Nanobody variants against a Bacteroidota plasmid stabilization system protein

The site on this plasmid stabilization system protein from Bacteroidota posed a mixed chemical problem. Aromatic and aliphatic side chains, mostly on helices, lay among acidic ones, so a nanobody had to cover nonpolar surface while leaving nearby carboxylates with water or polar partners. All structures and binding effects described here were computed, not measured.

Target sequence: MTKKIIWSPDAESDFATILEYLELKWGNRITSRFINKVDDSIELILEDPKIFPLINEEMQIRKSVITKQNTLFYRENEDKIEIVRLFDTRQDPKKLIFEKKE

Starting nanobody sequence: EVQLVESGGGLVQPGGSLTLSCAASGSNFRFYRMAWYRQAPGKKRELVAEIDMFGDTDYMDSVKGRFTISRDNAKNSVYLQMNSLRAEDTAVYYCAAALRPSSRGGFDHWGQGTLVTVSS

Structure prediction before any mutation:
Amino acid sequence: MTKKIIWSPDAESDFATILEYLELKWGNRITSRFINKVDDSIELILEDPKIFPLINEEMQIRKSVITKQNTLFYRENEDKIEIVRLFDTRQDPKKLIFEKKE
Amino acid sequence: EVQLVESGGGLVQPGGSLTLSCAASGSNFRFYRMAWYRQAPGKKRELVAEIDMFGDTDYMDSVKGRFTISRDNAKNSVYLQMNSLRAEDTAVYYCAAALRPSSRGGFDHWGQGTLVTVSS
């Protein structure tokens, strides 16, 4: 049984912001490559939700480094994998806020 | 946040044509992967066609050469041109969207559907 992937509203907004930047700055080829890296990470998570390190035990948040600048944050629930943020690690760490599990 | 509203369904004779439209609300439409699904009575919902943010398309085998998916980012719209319609194309057609990459999780946003009936 394959778990469902759910993107939080924050994660969708994060992703759109990165895509807009990459497309404007670097063009479609680089943007496509980034999308593929995110997809590869999600496929690994679907195969083994615990494959990446736990960084917040209370909220059950794990992180997957996508590029030097971007990290995907997720958690596993009973029947779903929730993508909670896709964050540029060069930003102020205080802006990295995780919403409580829905 | 994106809301999807389909239109263009109706009754058509075999061999006829219809164009389905899906209007999207909200921002960031141009980054969404868009798709058309259909569901006939008593059958599982099936993917008909999809188009990514770059305009690359994919189709189920039975509709290749007859159906064309397209998008107009200026109008926040996606279309399904259906030609050479057959009785087996009768179904409720749904527009779907996802901002995330193609993964096993499918699509996150769905319209209410529009009925296409192909009958003599």
């Amino acid at each position: 049984m394959t778990k469902k992937i759910i993107w939080s509203p924050d994660a969708e907004s994060d992703f759109a912001t990165i895509l807009e930047y990459l497309e404007l700055k670097w063009g479609n080829r680089i943007t496509s490559r980034f999308i593929n890296k995110v997809d590869d990470s999600i496929e690994l998570i679907l195969e083994d939700p615990k494959i990446f390190p736990l960084i917040n035990e209370e909220m059950q948040i794990r992180k997957s480094v996508i590029t030097k600048q971007n990290t995907l944050f997720y958690r596993e629930n009973e029947d779903k994998i929730e993508i909670v943020r896709l964050f540029d690690t060069r930003q102020d760490p205080k802006k990295l806020i995780f919403e409580k599990k829905e | 946040e994106v809301q999807l509203v389909e239109s263009g369904g109706g009754l058509v004779q075999p061999g006829g044509s219809l164009t389905l439209s899906c209007a999207a609300s909200g921002s960031n439409f141009r980054f969404y992967r868009m798709a058309w699904y259909r569901q006939a009575p008593g059958k599982k919902r099936e993917l008909v066609a999809e188009i990514d943010m770059f305009g690359d398309t994919d189709y189920m085998d039975s509709v290749k050469g007859r159906f064309t998916i397209s998008r107009d980012n200026a109008k926040n719209s996606v279309y399904l041109q259906m030609n050479s319609l057959r009785a087996e194309d009768t179904a409720v057609y749904y527009c779907a969207a996802a901002l995330r990459p193609s993964s096993r999780g499918g699509f996150d946003h769905w319209g209410q559907g529009t009925l296409v009936t192909v009958s003599s």

Residues were numbered sequentially along each chain, not by an antibody scheme. In the starting nanobody's first binding loop, CDR1, Asn28, Arg30, Phe31 and Tyr32 met the target between Glu12 and Glu23. Phe54 in CDR2 rested on a second helical stretch, and CDR3 reached from target Trp7 and Phe15 to Asp39 and Glu43. Each mutant was made from, and compared with, the best design so far, termed the reference.

1. The predicted binding outcome for Y32D/P101G, relative to the starting reference, was a large loss. Binder Tyr32 had hydrogen-bonded to target Glu12, and Pro101 in CDR3 had rested against target Phe15, Ile35 and Asp39. The mutant could not be placed reliably. Repulsion between the new aspartate and Glu12 was plausible, but the two changes were not separated.

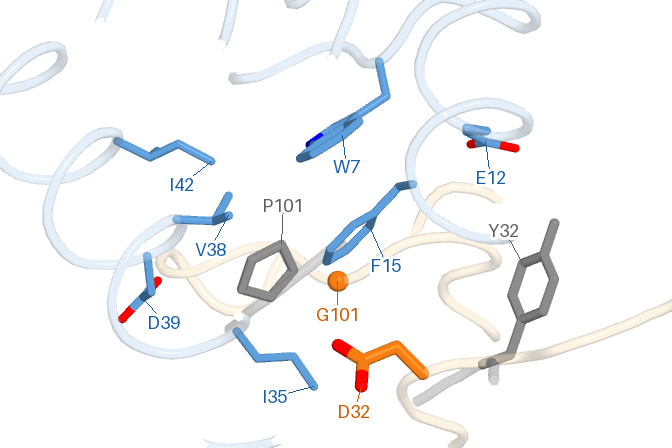
Y32D/P101G laid onto the reference pose, with old side chains in gray, new ones in orange and target residues, including Glu12, Phe15, Ile35 and Asp39, in blue. Here and below, any dashes link polar atoms that lie close in one sampled model; a bond that most other predictions lack is treated as absent in the text.

2. With L99N, the reference was roughly matched as a predicted binder and was retained. Leu99 in CDR3 had packed against target Glu12 and Phe15, whereas asparagine only grazed Glu12. The pose shifted, bringing binder Arg100 into a salt bridge with Glu12 and binder Pro101 onto target Leu19, which may have offset the lost packing.

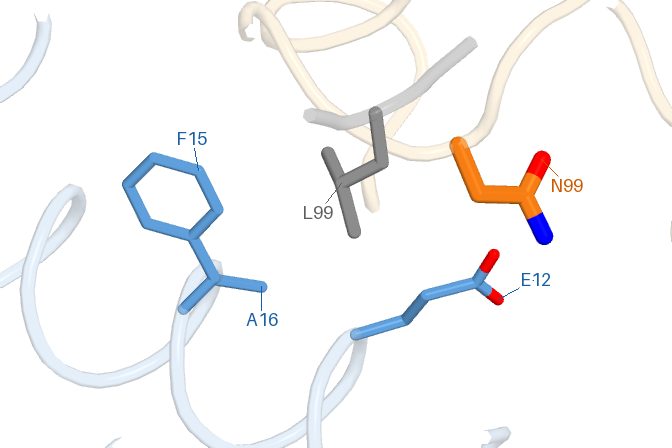
L99N beside target Glu12, Phe15 and Ala16.

3. Modelled engagement of the target by R100T/D108E intensified, and this mutant became the reference. In CDR3, Arg100 had lain against target Trp7; threonine hydrogen-bonded to it and contacted target Ile5 and Ile42. Binder Asp108 had sat near the like charge of target Glu12, whereas the longer glutamate hydrogen-bonded to Trp7. Closer fit and reduced repulsion could each have contributed.

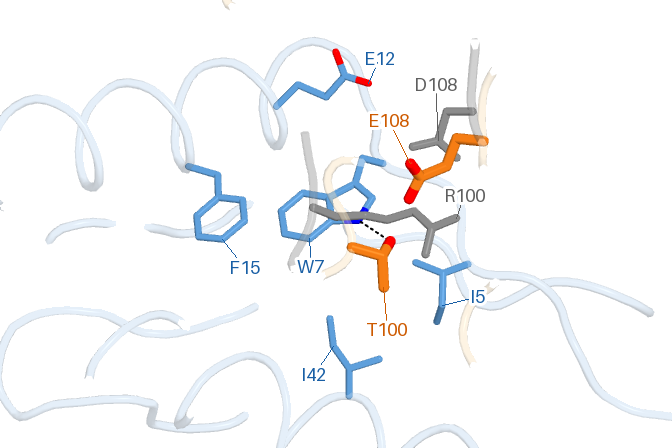
R100T/D108E with target Ile5, Trp7, Glu12, Phe15 and Ile42.

4. S102D was expected to weaken binding greatly. Ser102 in CDR3 had made a backbone hydrogen bond to target Asp39 and another hydrogen bond to target Glu43. No dependable pose emerged with aspartate, probably because it put a negative charge beside two carboxylates while removing a hydroxyl donor.

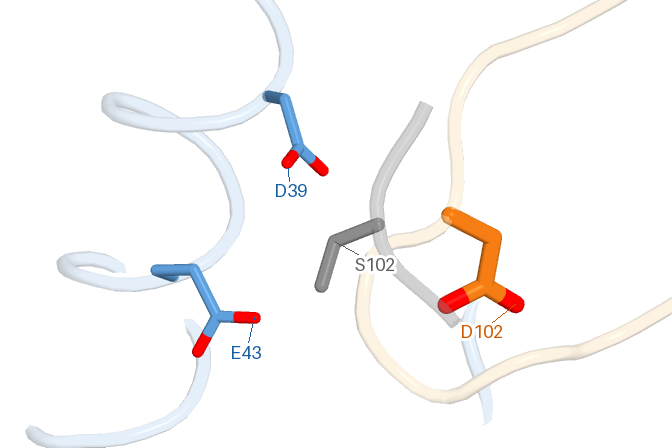
S102D beside target Asp39 and Glu43.

5. For F54S/S102V, the computed outcome was a large loss. Phe54 in CDR2 had covered target Asn28, Thr31, Ser32 and Ile35, a surface too broad for serine. Valine, in turn, lacked the hydroxyl that binder Ser102 offered target Glu43. The mutant had no well-defined binding mode, and either change could have been responsible.

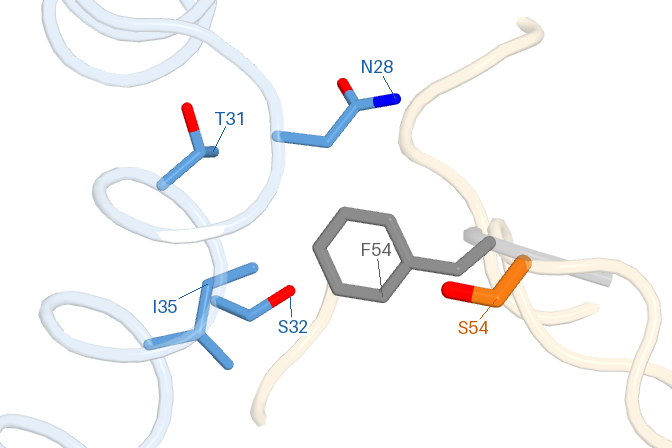
F54S with target Asn28, Thr31, Ser32 and Ile35.

6. With P101G/G106N, the reference was far outperformed in predicted binding, and both CDR3 changes were carried forward. Binder Pro101 had pressed on target Ile35 and Asp39, which glycine only skimmed. Binder Gly106 had made no steady contact, and asparagine merely brushed target Leu46. These weak contacts did not explain the gain, but the loop may have settled differently: Thr100 moved from target Ile5 and Trp7 to Ile35, and binder Ser102 took up a hydrogen bond to Trp7. The result also cast suspicion on Y32D in mutant 1, although the backgrounds differed.

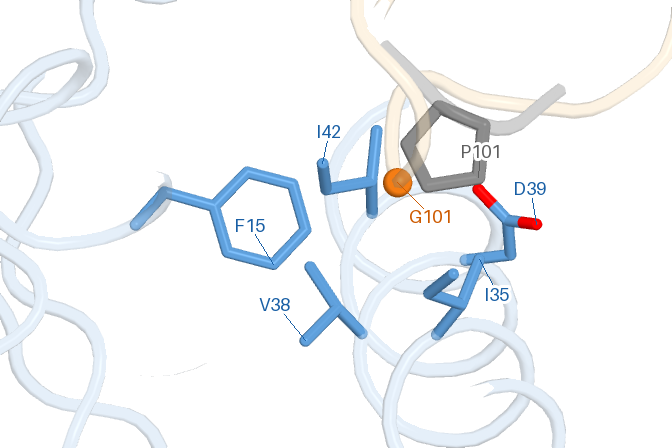
P101G with target Phe15, Ile35, Val38, Asp39 and Ile42.

7. Predicted engagement by the T100S mutant waned. Both threonine and serine at this CDR3 position lay against target Ile35, so the contacts offered no clear cause. Serine lacks threonine's methyl group, which may have filled space or restrained the loop.

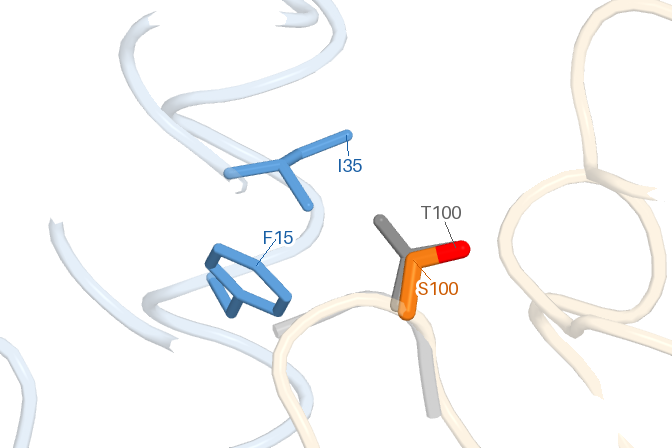
T100S beside target Phe15 and Ile35.

8. S103G was expected to improve binding and entered the reference. Ser103 in CDR3 had only brushed target Asp39, Ile42, Glu43 and Leu46, whereas glycine made a backbone hydrogen bond to Asp39. Binder Phe31 also gained contact with target Glu20, binder Thr100 with target Phe15, and binder Arg104 with the backbone of target Asn36. Removing the side chain probably let the loop approach the helix more closely.

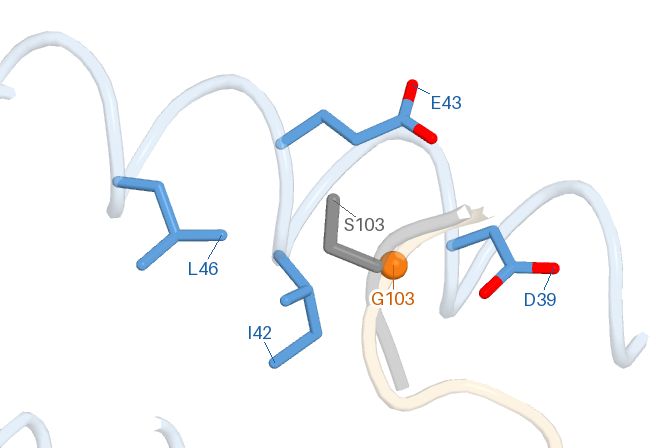
S103G with target Asp39, Ile42, Glu43 and Leu46.

9. The predicted outcome for T100N, against the new reference, was a loss. Binder Thr100 had touched both target Phe15 and Ile35, but asparagine kept only Ile35. A polar amide seemed less suited to this nonpolar pair, even though binder Arg104 gained a salt bridge to target Asp39.

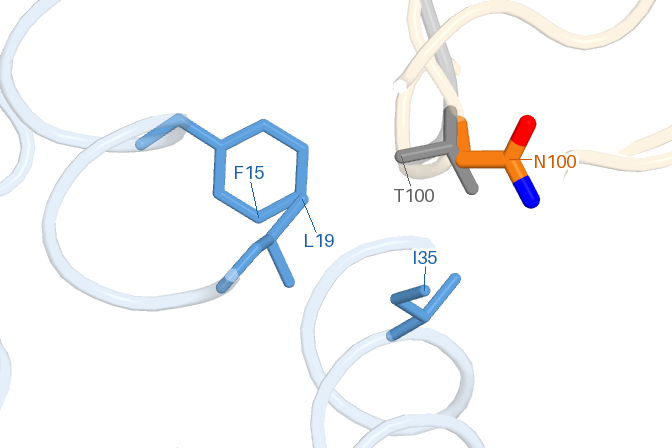
T100N with target Phe15, Leu19 and Ile35.

10. Against F31V/G103K, the reference remained by far the better predicted binder. In CDR1, valine kept the contacts of Phe31 with target Ala16, Leu19 and Glu20, though with a smaller side chain. In CDR3, lysine gave up the backbone hydrogen bond from Gly103 to target Asp39 and scarcely reached target Asp40 and Glu43. The added charge thus formed no salt bridge, but the loss could not be assigned to one change.

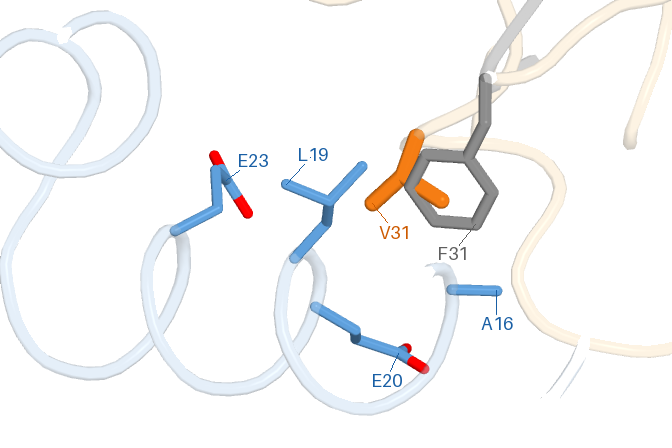
F31V with target Ala16, Leu19, Glu20 and Glu23.

11. Computed engagement by L99N/G101Y fell sharply, and no credible pose was found. Binder Leu99 had packed against target Trp7, Glu12 and Phe15, while binder Gly101 lay near target Ile35, Val38 and Asp39. Since L99N had been neutral in the starting design, crowding by tyrosine was the likelier cause, although leucine may have mattered more in the altered loop.

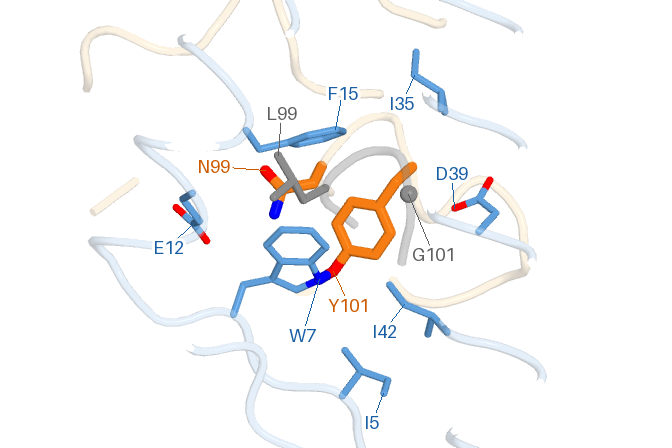
L99N/G101Y with target residues including Trp7, Glu12, Phe15, Ile35 and Asp39.

12. T100H/E108D was expected to weaken binding severely. Histidine kept the contacts of binder Thr100 with target Phe15 and Ile35. Binder Glu108 had lain against target Lys4 and Ile5, and aspartate reached only Lys4. Binder Ser102 and Gly103 lost their backbone hydrogen bonds to target Asp39, suggesting that the bulkier ring displaced the loop, though the shorter acid may have contributed.

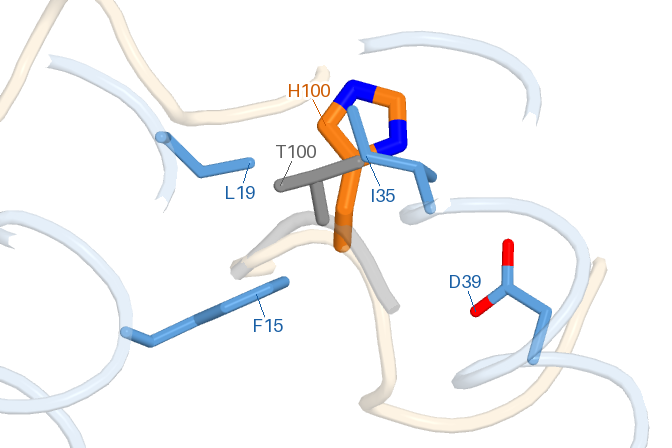
T100H with target Phe15, Leu19, Ile35 and Asp39.

13. The modelled outcome for S102R was a large loss. Binder Ser102 had hydrogen-bonded to target Trp7; arginine bonded instead to target Ser32 and Asn36, keeping the backbone bond to Asp39. Its CDR3 neighbours Thr100, Gly103 and Arg104 each lost a contact. Accommodating the long side chain apparently cost more than a positive charge gained on this acidic surface.

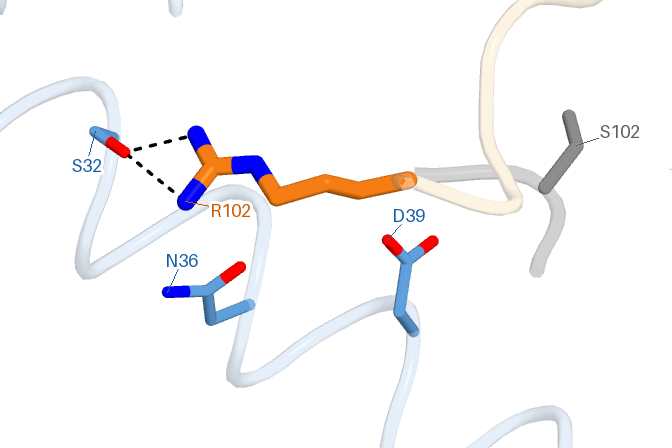
S102R with target Ser32, Asn36 and Asp39, the reference binder laid onto the new pose.

14. Compared with M53K, the reference was much the stronger predicted binder. Met53 in CDR2 had lightly touched target Leu19, Glu23 and Ile35, and lysine formed a salt bridge with Glu23. However, binder Asn28 and Tyr32 lost contacts with target Glu12, as did binder Thr100 with target Phe15. The ion pair may have drawn the nanobody out of position, or placed charge too near nonpolar residues.

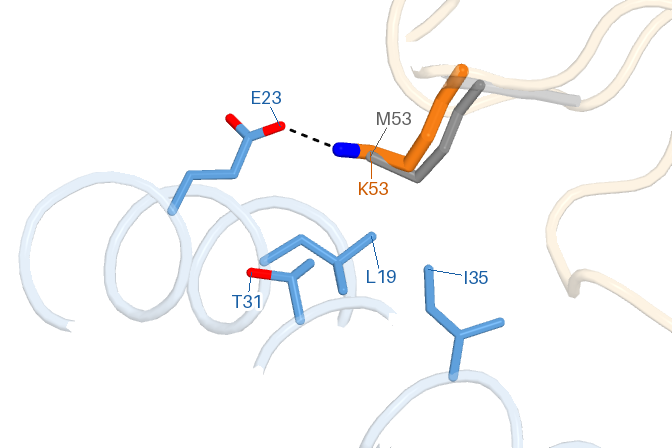
M53K with target Leu19, Glu23, Thr31 and Ile35.

15. Predicted engagement by N28D/R104K dropped steeply. Binder Asn28 had hydrogen-bonded to target Glu12, whereas the like-charged aspartate held no lasting contact. Arg104 in CDR3 had hydrogen-bonded to target Asn36 and formed salt bridges with Asp40 and Glu43; lysine kept only a backbone bond to Glu43. Its single amine seemed unable to replace the multiple donors of a guanidinium group, though both changes removed contacts.

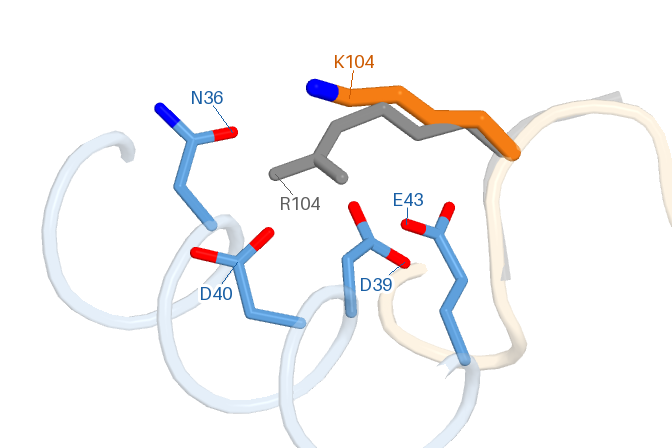
R104K with target Asn36, Asp39, Asp40 and Glu43.

16. L99I/T100S was expected to leave binding about as it was, and the reference stood. Isoleucine preserved the packing of binder Leu99 against target Trp7, Glu12 and Phe15, while serine kept target Ile35 but lost Phe15. Because T100S alone had been unfavorable earlier, isoleucine or new contacts, such as a salt bridge from binder Arg33 to target Asp39, may have compensated.

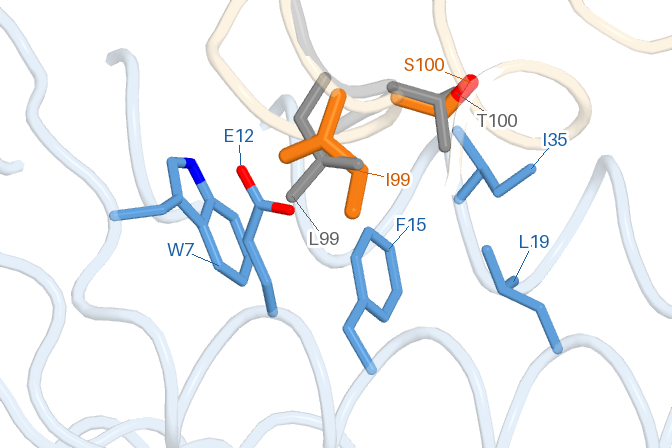
L99I/T100S with target Trp7, Glu12, Phe15, Leu19 and Ile35.

17. For S27G/G101P, the predicted outcome was a large loss. Ser27 in CDR1 had only grazed target Glu12, and glycine there made no stable contact. Proline packed against target Ile35 and Asp39, which binder Gly101 had merely skimmed, but binder Asn28, Tyr32 and Phe54 each lost a contact. Together with mutant 6, this suggested that proline hindered seating of the wider interface, although neither mutant isolated it.

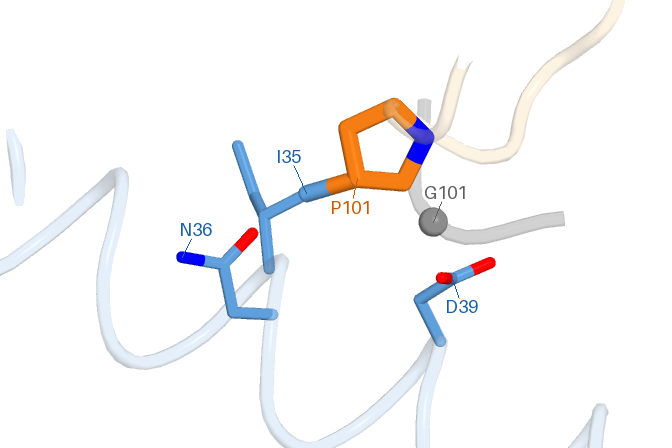
G101P with target Ile35, Asn36 and Asp39, the reference binder laid onto the new pose.

18. Against F31M/R104L, the reference was by far the better predicted binder. Flexible methionine replaced the ring of binder Phe31, which had covered target Ala16, Leu19 and Glu20. Leucine could supply none of the side-chain bonds from binder Arg104 to target Asn36, Asp40 and Glu43. The mutant's pose was uncertain, and the share of each change was unresolved.

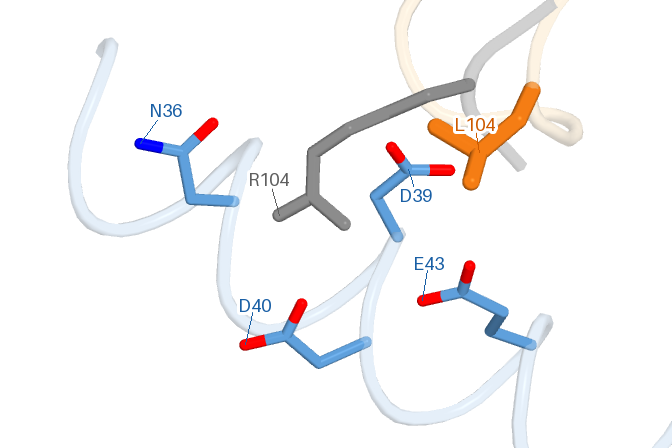
R104L with target Asn36, Asp39, Asp40 and Glu43.

The best design overall was mutant 8, which carried R100T/P101G/S103G/G106N/D108E. It was predicted to bind far better than the start, with a confidently modelled interface.

Final nanobody sequence: EVQLVESGGGLVQPGGSLTLSCAASGSNFRFYRMAWYRQAPGKKRELVAEIDMFGDTDYMDSVKGRFTISRDNAKNSVYLQMNSLRAEDTAVYYCAAALTGSGRGNFEHWGQGTLVTVSS

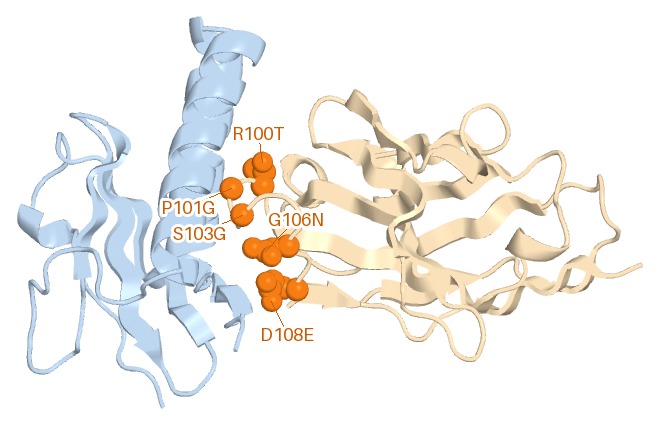
The whole final complex, with the target in pale blue, the binder in pale orange and side chains that differ from the start as orange spheres.

Taken together, the predictions favored a binder that covered the target's nonpolar patches and met its acidic residues with well-placed donors. Aromatic binder residues Phe31 and Phe54 covered the helical surfaces around target Leu19 and Ile35, and leucine or isoleucine at binder position 99 covered target Trp7 and Phe15. Binder Asn28 and Tyr32 hydrogen-bonded to target Glu12, binder Arg30 paired with target Glu23, and binder Arg104 spanned target Asn36, Asp40 and Glu43. Support for most of these roles came from contacts and paired changes only.

In the middle of CDR3, the predictions favored small residues that brought the backbone close to target Asp39: threonine at 100, glycine at 101 and 103, and serine at 102. Binder Asn106 and Glu108 accompanied gains but were never tested alone. The predictions disfavored bulky or rigid residues at positions 100 to 103, acidic side chains facing target Glu12, Asp39 or Glu43, and added positive charges that came at the expense of existing contacts.